Student: How can a nanobody grip a site where hydrophobic side chains lie among charged ones, covering the former without stranding the latter? The target is a type II toxin-antitoxin system MqsA family antitoxin from Bacillota.

Target sequence: MDCIVCKGELIKKEINHIVDIEGQIIIIKNVPAEVCKQCGESFFENQVALRLEQIVEEIRSNKAEITIVNYYDKVA

Starting nanobody: QVQLVESGGGLVQVGGSLRLSCVVSGSISSVSYMGWYRQAPGKRREMVADISSGGRTHYAGSVKGRFTISRDNAKKTSYLQMNNVKPEDTGVYYCRLETAGGYWGQGTQVTVSS

Folding the sequences together gives this model.
Amino acid sequence: MDCIVCKGELIKKEINHIVDIEGQIIIIKNVPAEVCKQCGESFFENQVALRLEQIVEEIRSNKAEITIVNYYDKVA
Amino acid sequence: QVQLVESGGGLVQVGGSLRLSCVVSGSISSVSYMGWYRQAPGKRREMVADISSGGRTHYAGSVKGRFTISRDNAKKTSYLQMNNVKPEDTGVYYCRLETAGGYWGQGTQVTVSS
């Protein structure tokens, strides 16, 4: 598989996904991704992308300034 | 290497309509939020609307029912349709890509005249 940005090799690893939205920083840890060894771009499979969106939607209604959760569970 | 360019700002009469566009150059995550913020003189920048890559939308209470955010993922573009504008909608409108670090456009002026 080639990176669509630079054609470098993709490797599978877990990364932190960070969204900074409405003054809240949301960190979702241990997200399965493909990361380009050459340029560092990250890519998510469709099912992972959908779950990430669901997690963000559930959390963003909080009145917190920072929230850290694990991708595989929903402990705040 | 991510750049955001807003367009569509200008003068609009009270009760009128205006459509803003924001084009993103560079790579966008499949889990991205695109947003519109605005800043009136002497005020803090405030959220107006945002939209997920999956199409979920959120609006500030002051614009709900009057403004509509949309996006075209293939064109990497977000749109803010402003209807029934009010004097308090005057300000600089900024596009934002709401990912780690955040990216902002340069802003486009919207002025609502009576």

Tutor: It has to match both shape and polarity across the target's strands, loops and helix. All structures and binding effects here are computed, not measured. Numbering is sequential along each chain, with no antibody scheme. Each round alters the incumbent, the best design so far, and its replacements carry forward only if the variant ranks better.

Student: What does H58R do in CDR2?

Tutor: It ranks worse. The binder's His58 hydrogen-bonds to target Glu57 and Arg60 and rests against the latter, whereas the variant has no reliable placement. A longer, positive side chain may sit poorly beside that arginine.

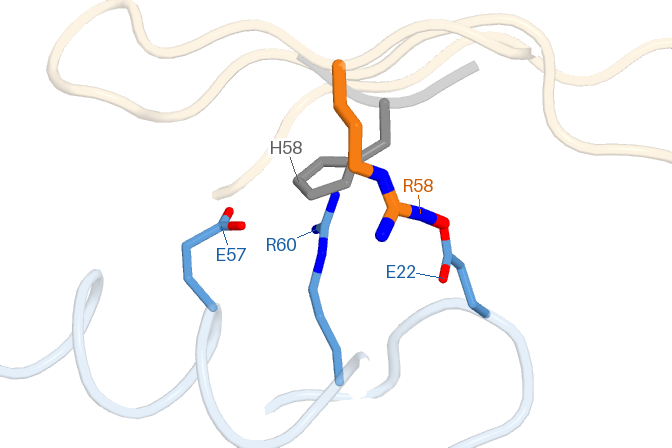
H58R near target Glu22, Glu57 and Arg60, with the old side chain gray, the new one orange and target residues blue. Only one of the repeated predictions is pictured each time, with dashes for its possible hydrogen bonds; some don't hold up in repeat predictions, and the text doesn't count them.

Student: And S30D with Y33M, in CDR1?

Tutor: The pair is far inferior by the score. Binder Ser30 only grazes the target, but Tyr33 lies against target Ile21 and Val56 and hydrogen-bonds to Glu57. Methionine cannot donate that bond, though with two changes and an uncertain pose, neither can take the blame.

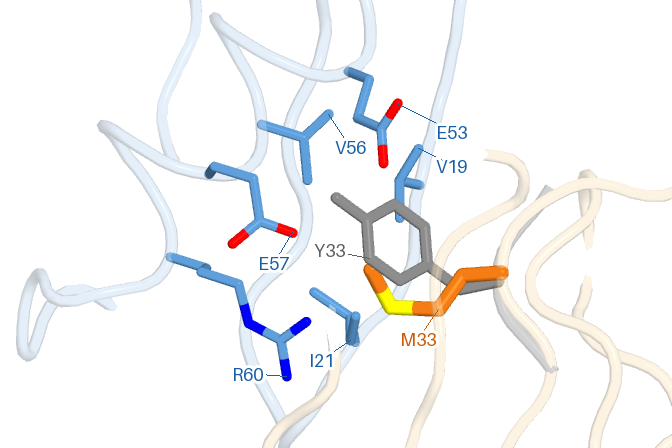
Y33M laid onto the earlier pose, near target Ile21, Val56 and Glu57.

Student: What about V31F, also in CDR1?

Tutor: It is predicted to improve binding and becomes the incumbent. Valine touches target His17, Phe44, Ala49 and Leu52. Phenylalanine keeps these and reaches Val19, Glu53 and Val56, apparently filling a largely hydrophobic hollow between strand and helix. Binder Ser30 also gains a hydrogen bond to the backbone of target Phe44.

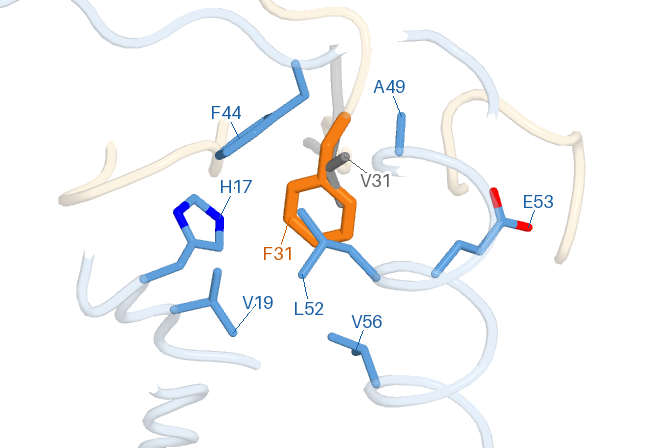
V31F among target His17, Val19, Phe44, Ala49, Leu52, Glu53 and Val56.

Student: How do S27A and Y33H fare in that loop?

Tutor: They rank far worse, with no dependable pose. Binder Ser27 merely brushes target Ile4 and Val5, so suspicion falls on losing the binder's Tyr33. Histidine may be too short to span target Ile21, Val56 and Glu57.

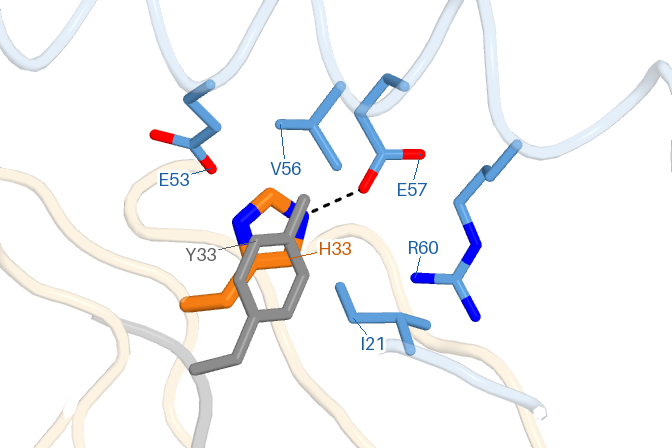
Y33H beside target Ile21, Val56 and Glu57.

Student: What happens with G54N in CDR2?

Tutor: It is expected to hurt badly. The backbone of binder Gly54 hydrogen-bonds to target Glu53, and the variant cannot be placed with confidence. Asparagine may crowd this close approach to the helix.

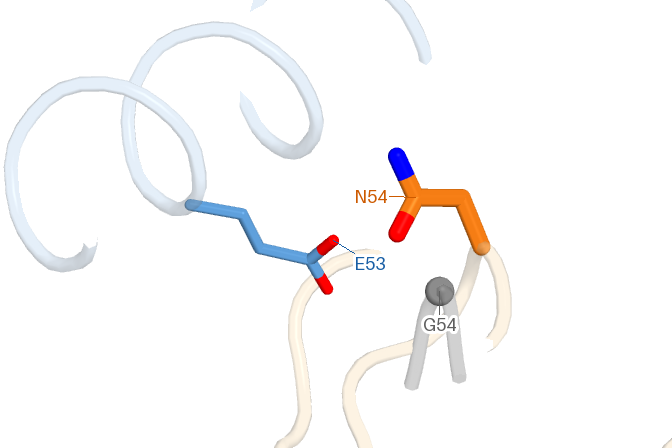
G54N next to target Glu53.

Student: Suppose S30Y comes with D50W?

Tutor: Binding is much less likely, by the model, and the pose is unresolved. Binder Ser30 bonds to the backbone of target Phe44, while Asp50 in CDR2 forms a salt bridge with target Arg60. Bulky rings could disrupt either link, and tryptophan has no charge for the bridge.

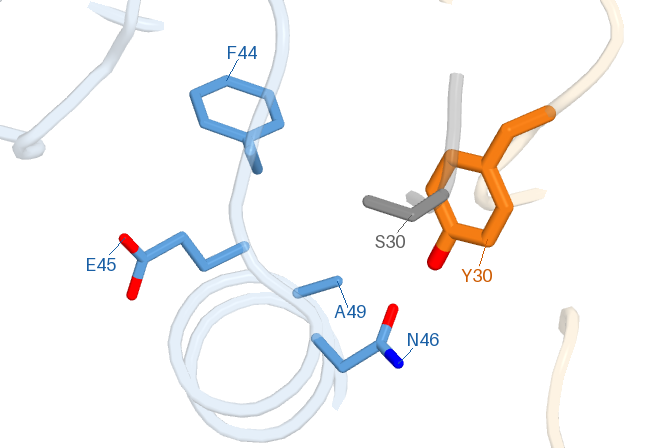
S30Y laid onto the earlier pose, near target Phe44, Glu45, Asn46 and Ala49.

Student: And Y33H with A100G?

Tutor: This round also ranks far worse, leaving no trustworthy pose. Ala100 in CDR3 only skims target His17 and Ile18. Glycine might loosen that loop, but losing the binder's Tyr33 is the recurring suspect.

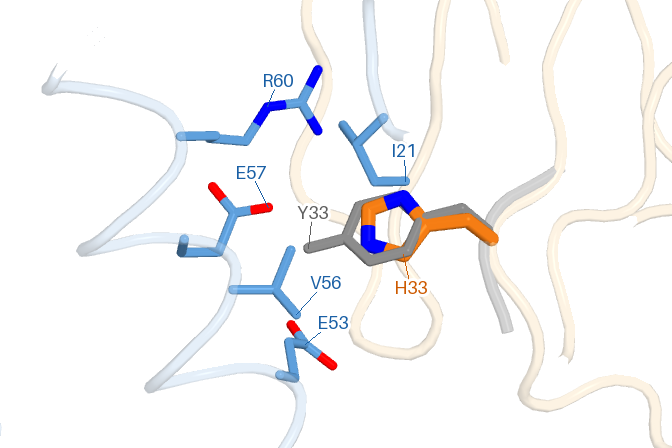
Y33H laid onto the earlier pose, near target Ile21, Val56 and Glu57.

Student: What do G54S and R96W give?

Tutor: A design superior by the score, so both stay. Binder Ser54 hydrogen-bonds to target Glu53 through its side chain, perhaps fitting where the larger asparagine cannot. In CDR3, Arg96 hardly reaches target Asp20, whereas tryptophan settles against the hydrophobic Ile21. Either could explain the gain, which comes although binder Phe31 and Glu98 lose contact with target Ala49 and Ile21, respectively.

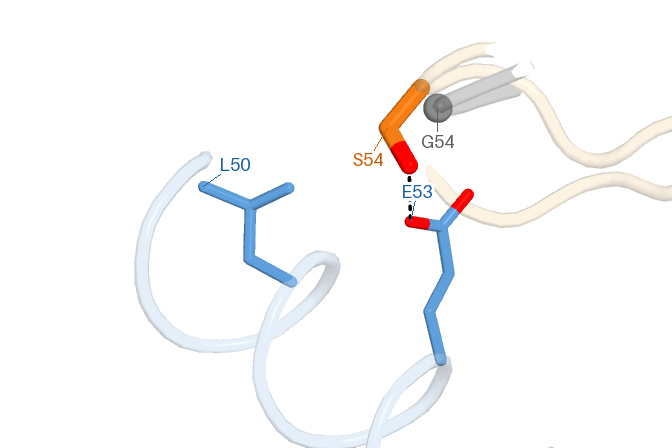
G54S near target Leu50 and Glu53.

Student: How about S27Y with R56K?

Tutor: They are expected to help, and both join the incumbent. Binder Ser27 has no lasting contact, but tyrosine covers target Ile4, Val5, Glu41 and Phe43, a mostly nonpolar patch suited to a ring. In CDR2, Lys56 leans on target Glu57 just as arginine does. The tyrosine is thus the likelier contributor, though it is not isolated.

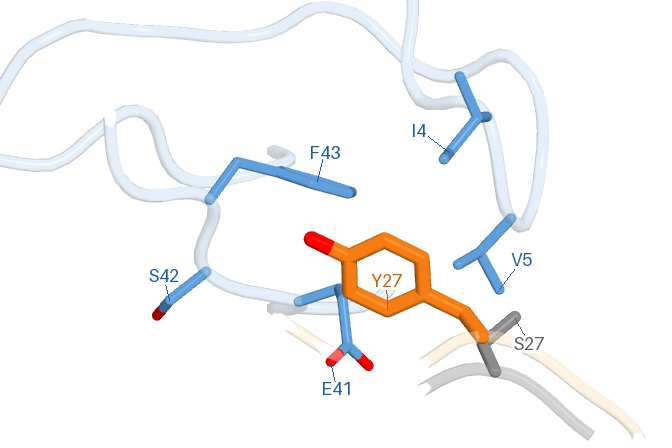
S27Y near target Ile4, Val5, Glu41, Ser42 and Phe43.

Student: What does H58D do?

Tutor: It is predicted to impair binding severely. Binder His58 now hydrogen-bonds to target Glu57 and lies against it and Arg60; the aspartate variant finds no convincing pose. Since arginine also loses here, these oppositely charged neighbours may disfavor a full charge of either sign.

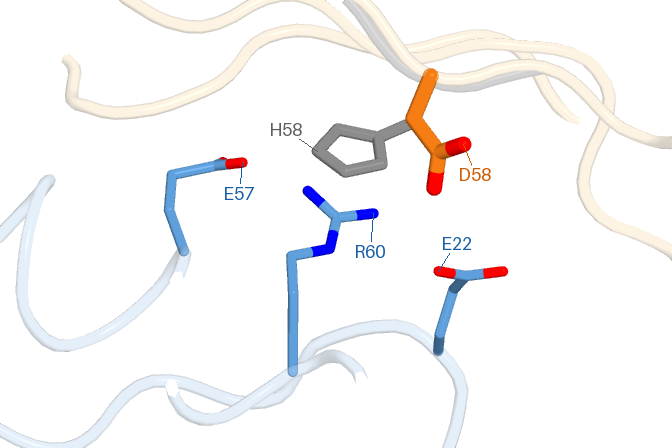
H58D laid onto the earlier pose, near target Glu22, Glu57 and Arg60.

Student: And S29L with S30Y, in CDR1?

Tutor: They rank far worse. Binder Leu29 meets target Phe43, where serine only grazes Phe44, and binder Tyr30 rests on target Phe44 instead of bonding to its backbone. Meanwhile, binder Phe31 loses target Val19 and Val56, and binder Tyr27 loses target Glu41. The added bulk seems to unseat the loop.

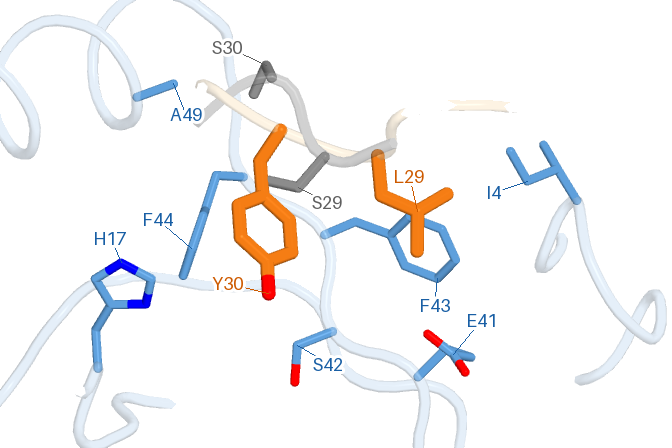
S30Y and S29L near target Phe43, Phe44 and Ala49.

Student: What comes of F31I?

Tutor: It is far inferior by the score. The phenyl ring lies among target His17, Val19, Phe44, Leu52, Glu53 and Val56, while isoleucine holds no steady contact, and binder Ser30 loses its hydrogen bond. Hydrophobicity alone seems insufficient: like valine, isoleucine lacks the ring's reach and flat face.

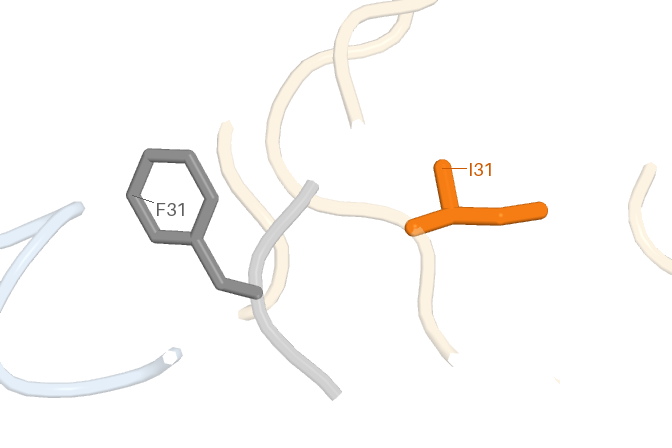
F31I, with the old binder laid onto the new pose.

Student: What about Y27S with H58N?

Tutor: The model makes binding much less likely. Binder Ser27 just brushes target Val5, giving up the tyrosine's patch, and binder Asn58 touches target Arg60 but not Glu57. Hydrogen bonds to target Glu53 and the Asp20 backbone also vanish. Either replacement could be responsible.

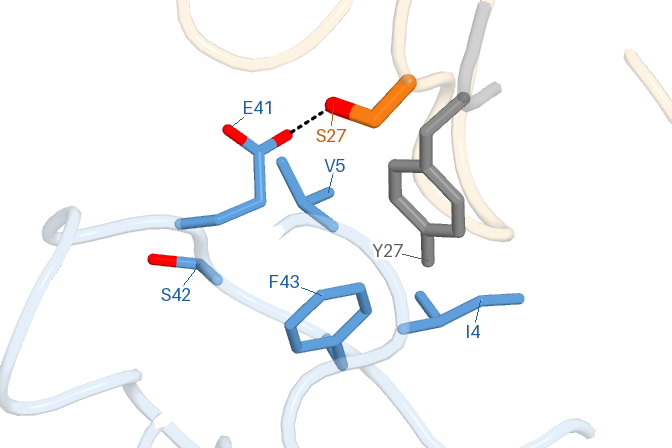
Y27S near target Ile4, Val5, Glu41 and Phe43.

Student: How does S52Y fare in CDR2?

Tutor: It is expected to hurt greatly. Serine hydrogen-bonds to target Glu53, while tyrosine bonds to Glu57 and Arg60 instead. Binder Lys56 gains a salt bridge to target Glu57, but binder Tyr33 loses its bond there, and binder Glu98 leaves target Asp20. The new contacts apparently displace more useful ones.

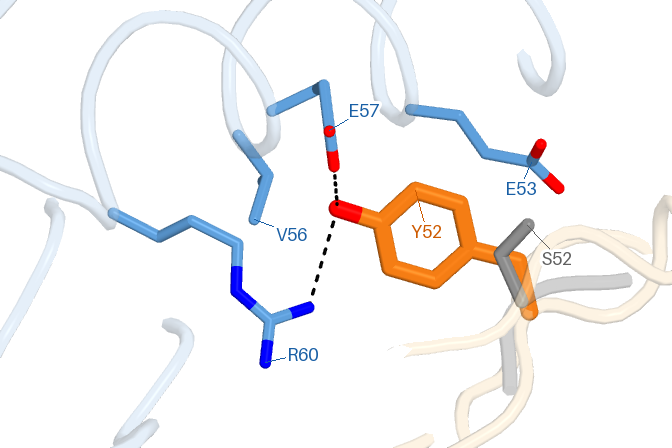
S52Y beside target Glu53, Val56, Glu57 and Arg60.

Student: And H58N with T99S?

Tutor: The pair ranks far worse, with no reliable placement. Thr99 in CDR3 scarcely meets target His17, so losing the histidine's fit against target Glu57 and Arg60 is the more plausible cause.

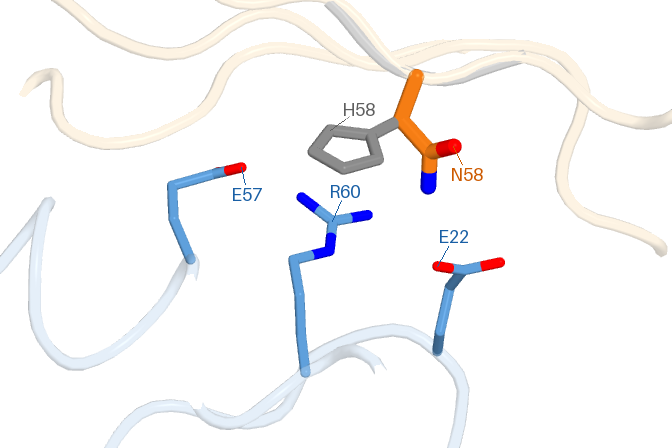
H58N laid onto the earlier pose, near target Glu22, Glu57 and Arg60.

Student: What does Y33R do by itself?

Tutor: It is predicted to impair binding sharply, and the pose becomes uncertain. Arginine could in principle pair with target Glu57, but probably cannot replace the tyrosine ring against Ile21 and Val56.

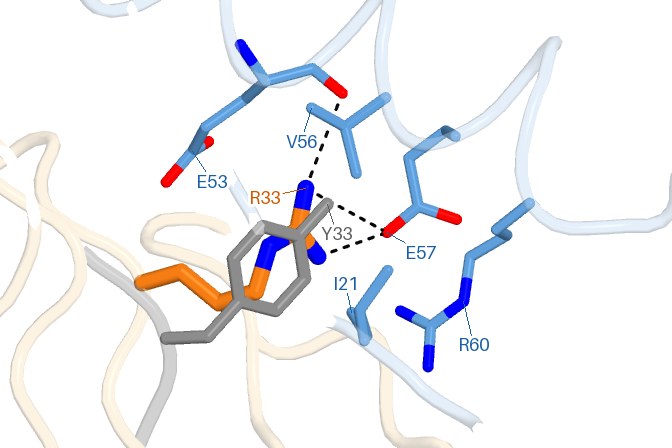
Y33R near target Ile21, Val56 and Glu57.

Student: And E98W in CDR3?

Tutor: It ranks about the same, so the incumbent stays. Glutamate lies along target Val19 and Asp20 and hydrogen-bonds to the Asp20 backbone. Tryptophan keeps that packing, adds Ile18 and bonds to its backbone instead, which looks like an even trade.

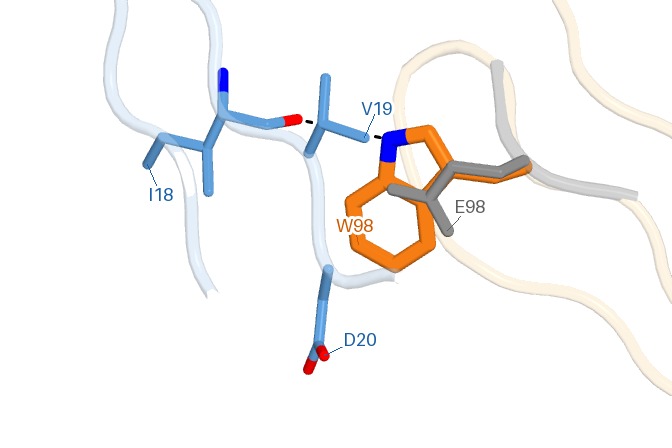
E98W along target Ile18, Val19 and Asp20.

Student: Which design is best overall?

Tutor: The one carrying S27Y, V31F, G54S, R56K and R96W. It ranks far better than the start, and its interface is predicted with confidence.

Final sequence: QVQLVESGGGLVQVGGSLRLSCVVSGYISSFSYMGWYRQAPGKRREMVADISSSGKTHYAGSVKGRFTISRDNAKKTSYLQMNNVKPEDTGVYYCWLETAGGYWGQGTQVTVSS

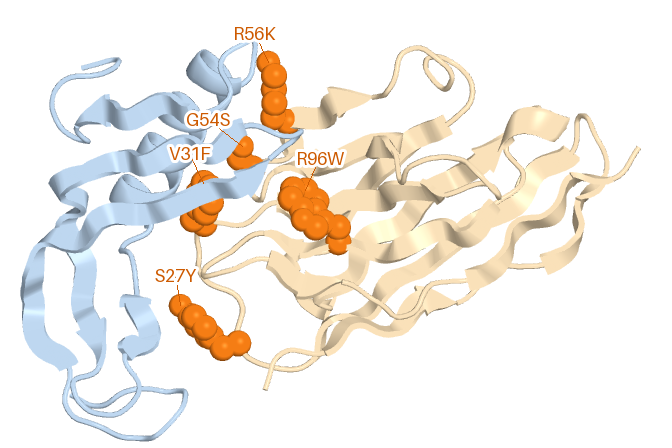
The whole final complex, with the target pale blue, the binder pale orange and side chains that differ from the start as orange spheres.

Student: So what does this target want from a binder?

Tutor: The predictions favor aromatic rings on its hydrophobic patches. The clearest cases are binder Phe31, between strand and helix, and Tyr33, whose hydroxyl also reaches target Glu57. Binder Tyr27 over target Ile4, Val5 and Phe43, and binder Trp96 on target Ile21, fit the pattern, though their support comes from paired replacements.

Along the charged helix, they favor compact polar groups: binder Ser52, Ser53 and Ser54 at target Glu53, binder His58 at target Glu57 and Arg60, and binder Asp50 bridging to that arginine. On the binder, they argue against replacing the rings at 31 and 33, putting a full charge at 58, or enlarging the serines at 52, 54 and probably 30. Extra bulk appears to pay only where it adds contact while leaving these anchors seated.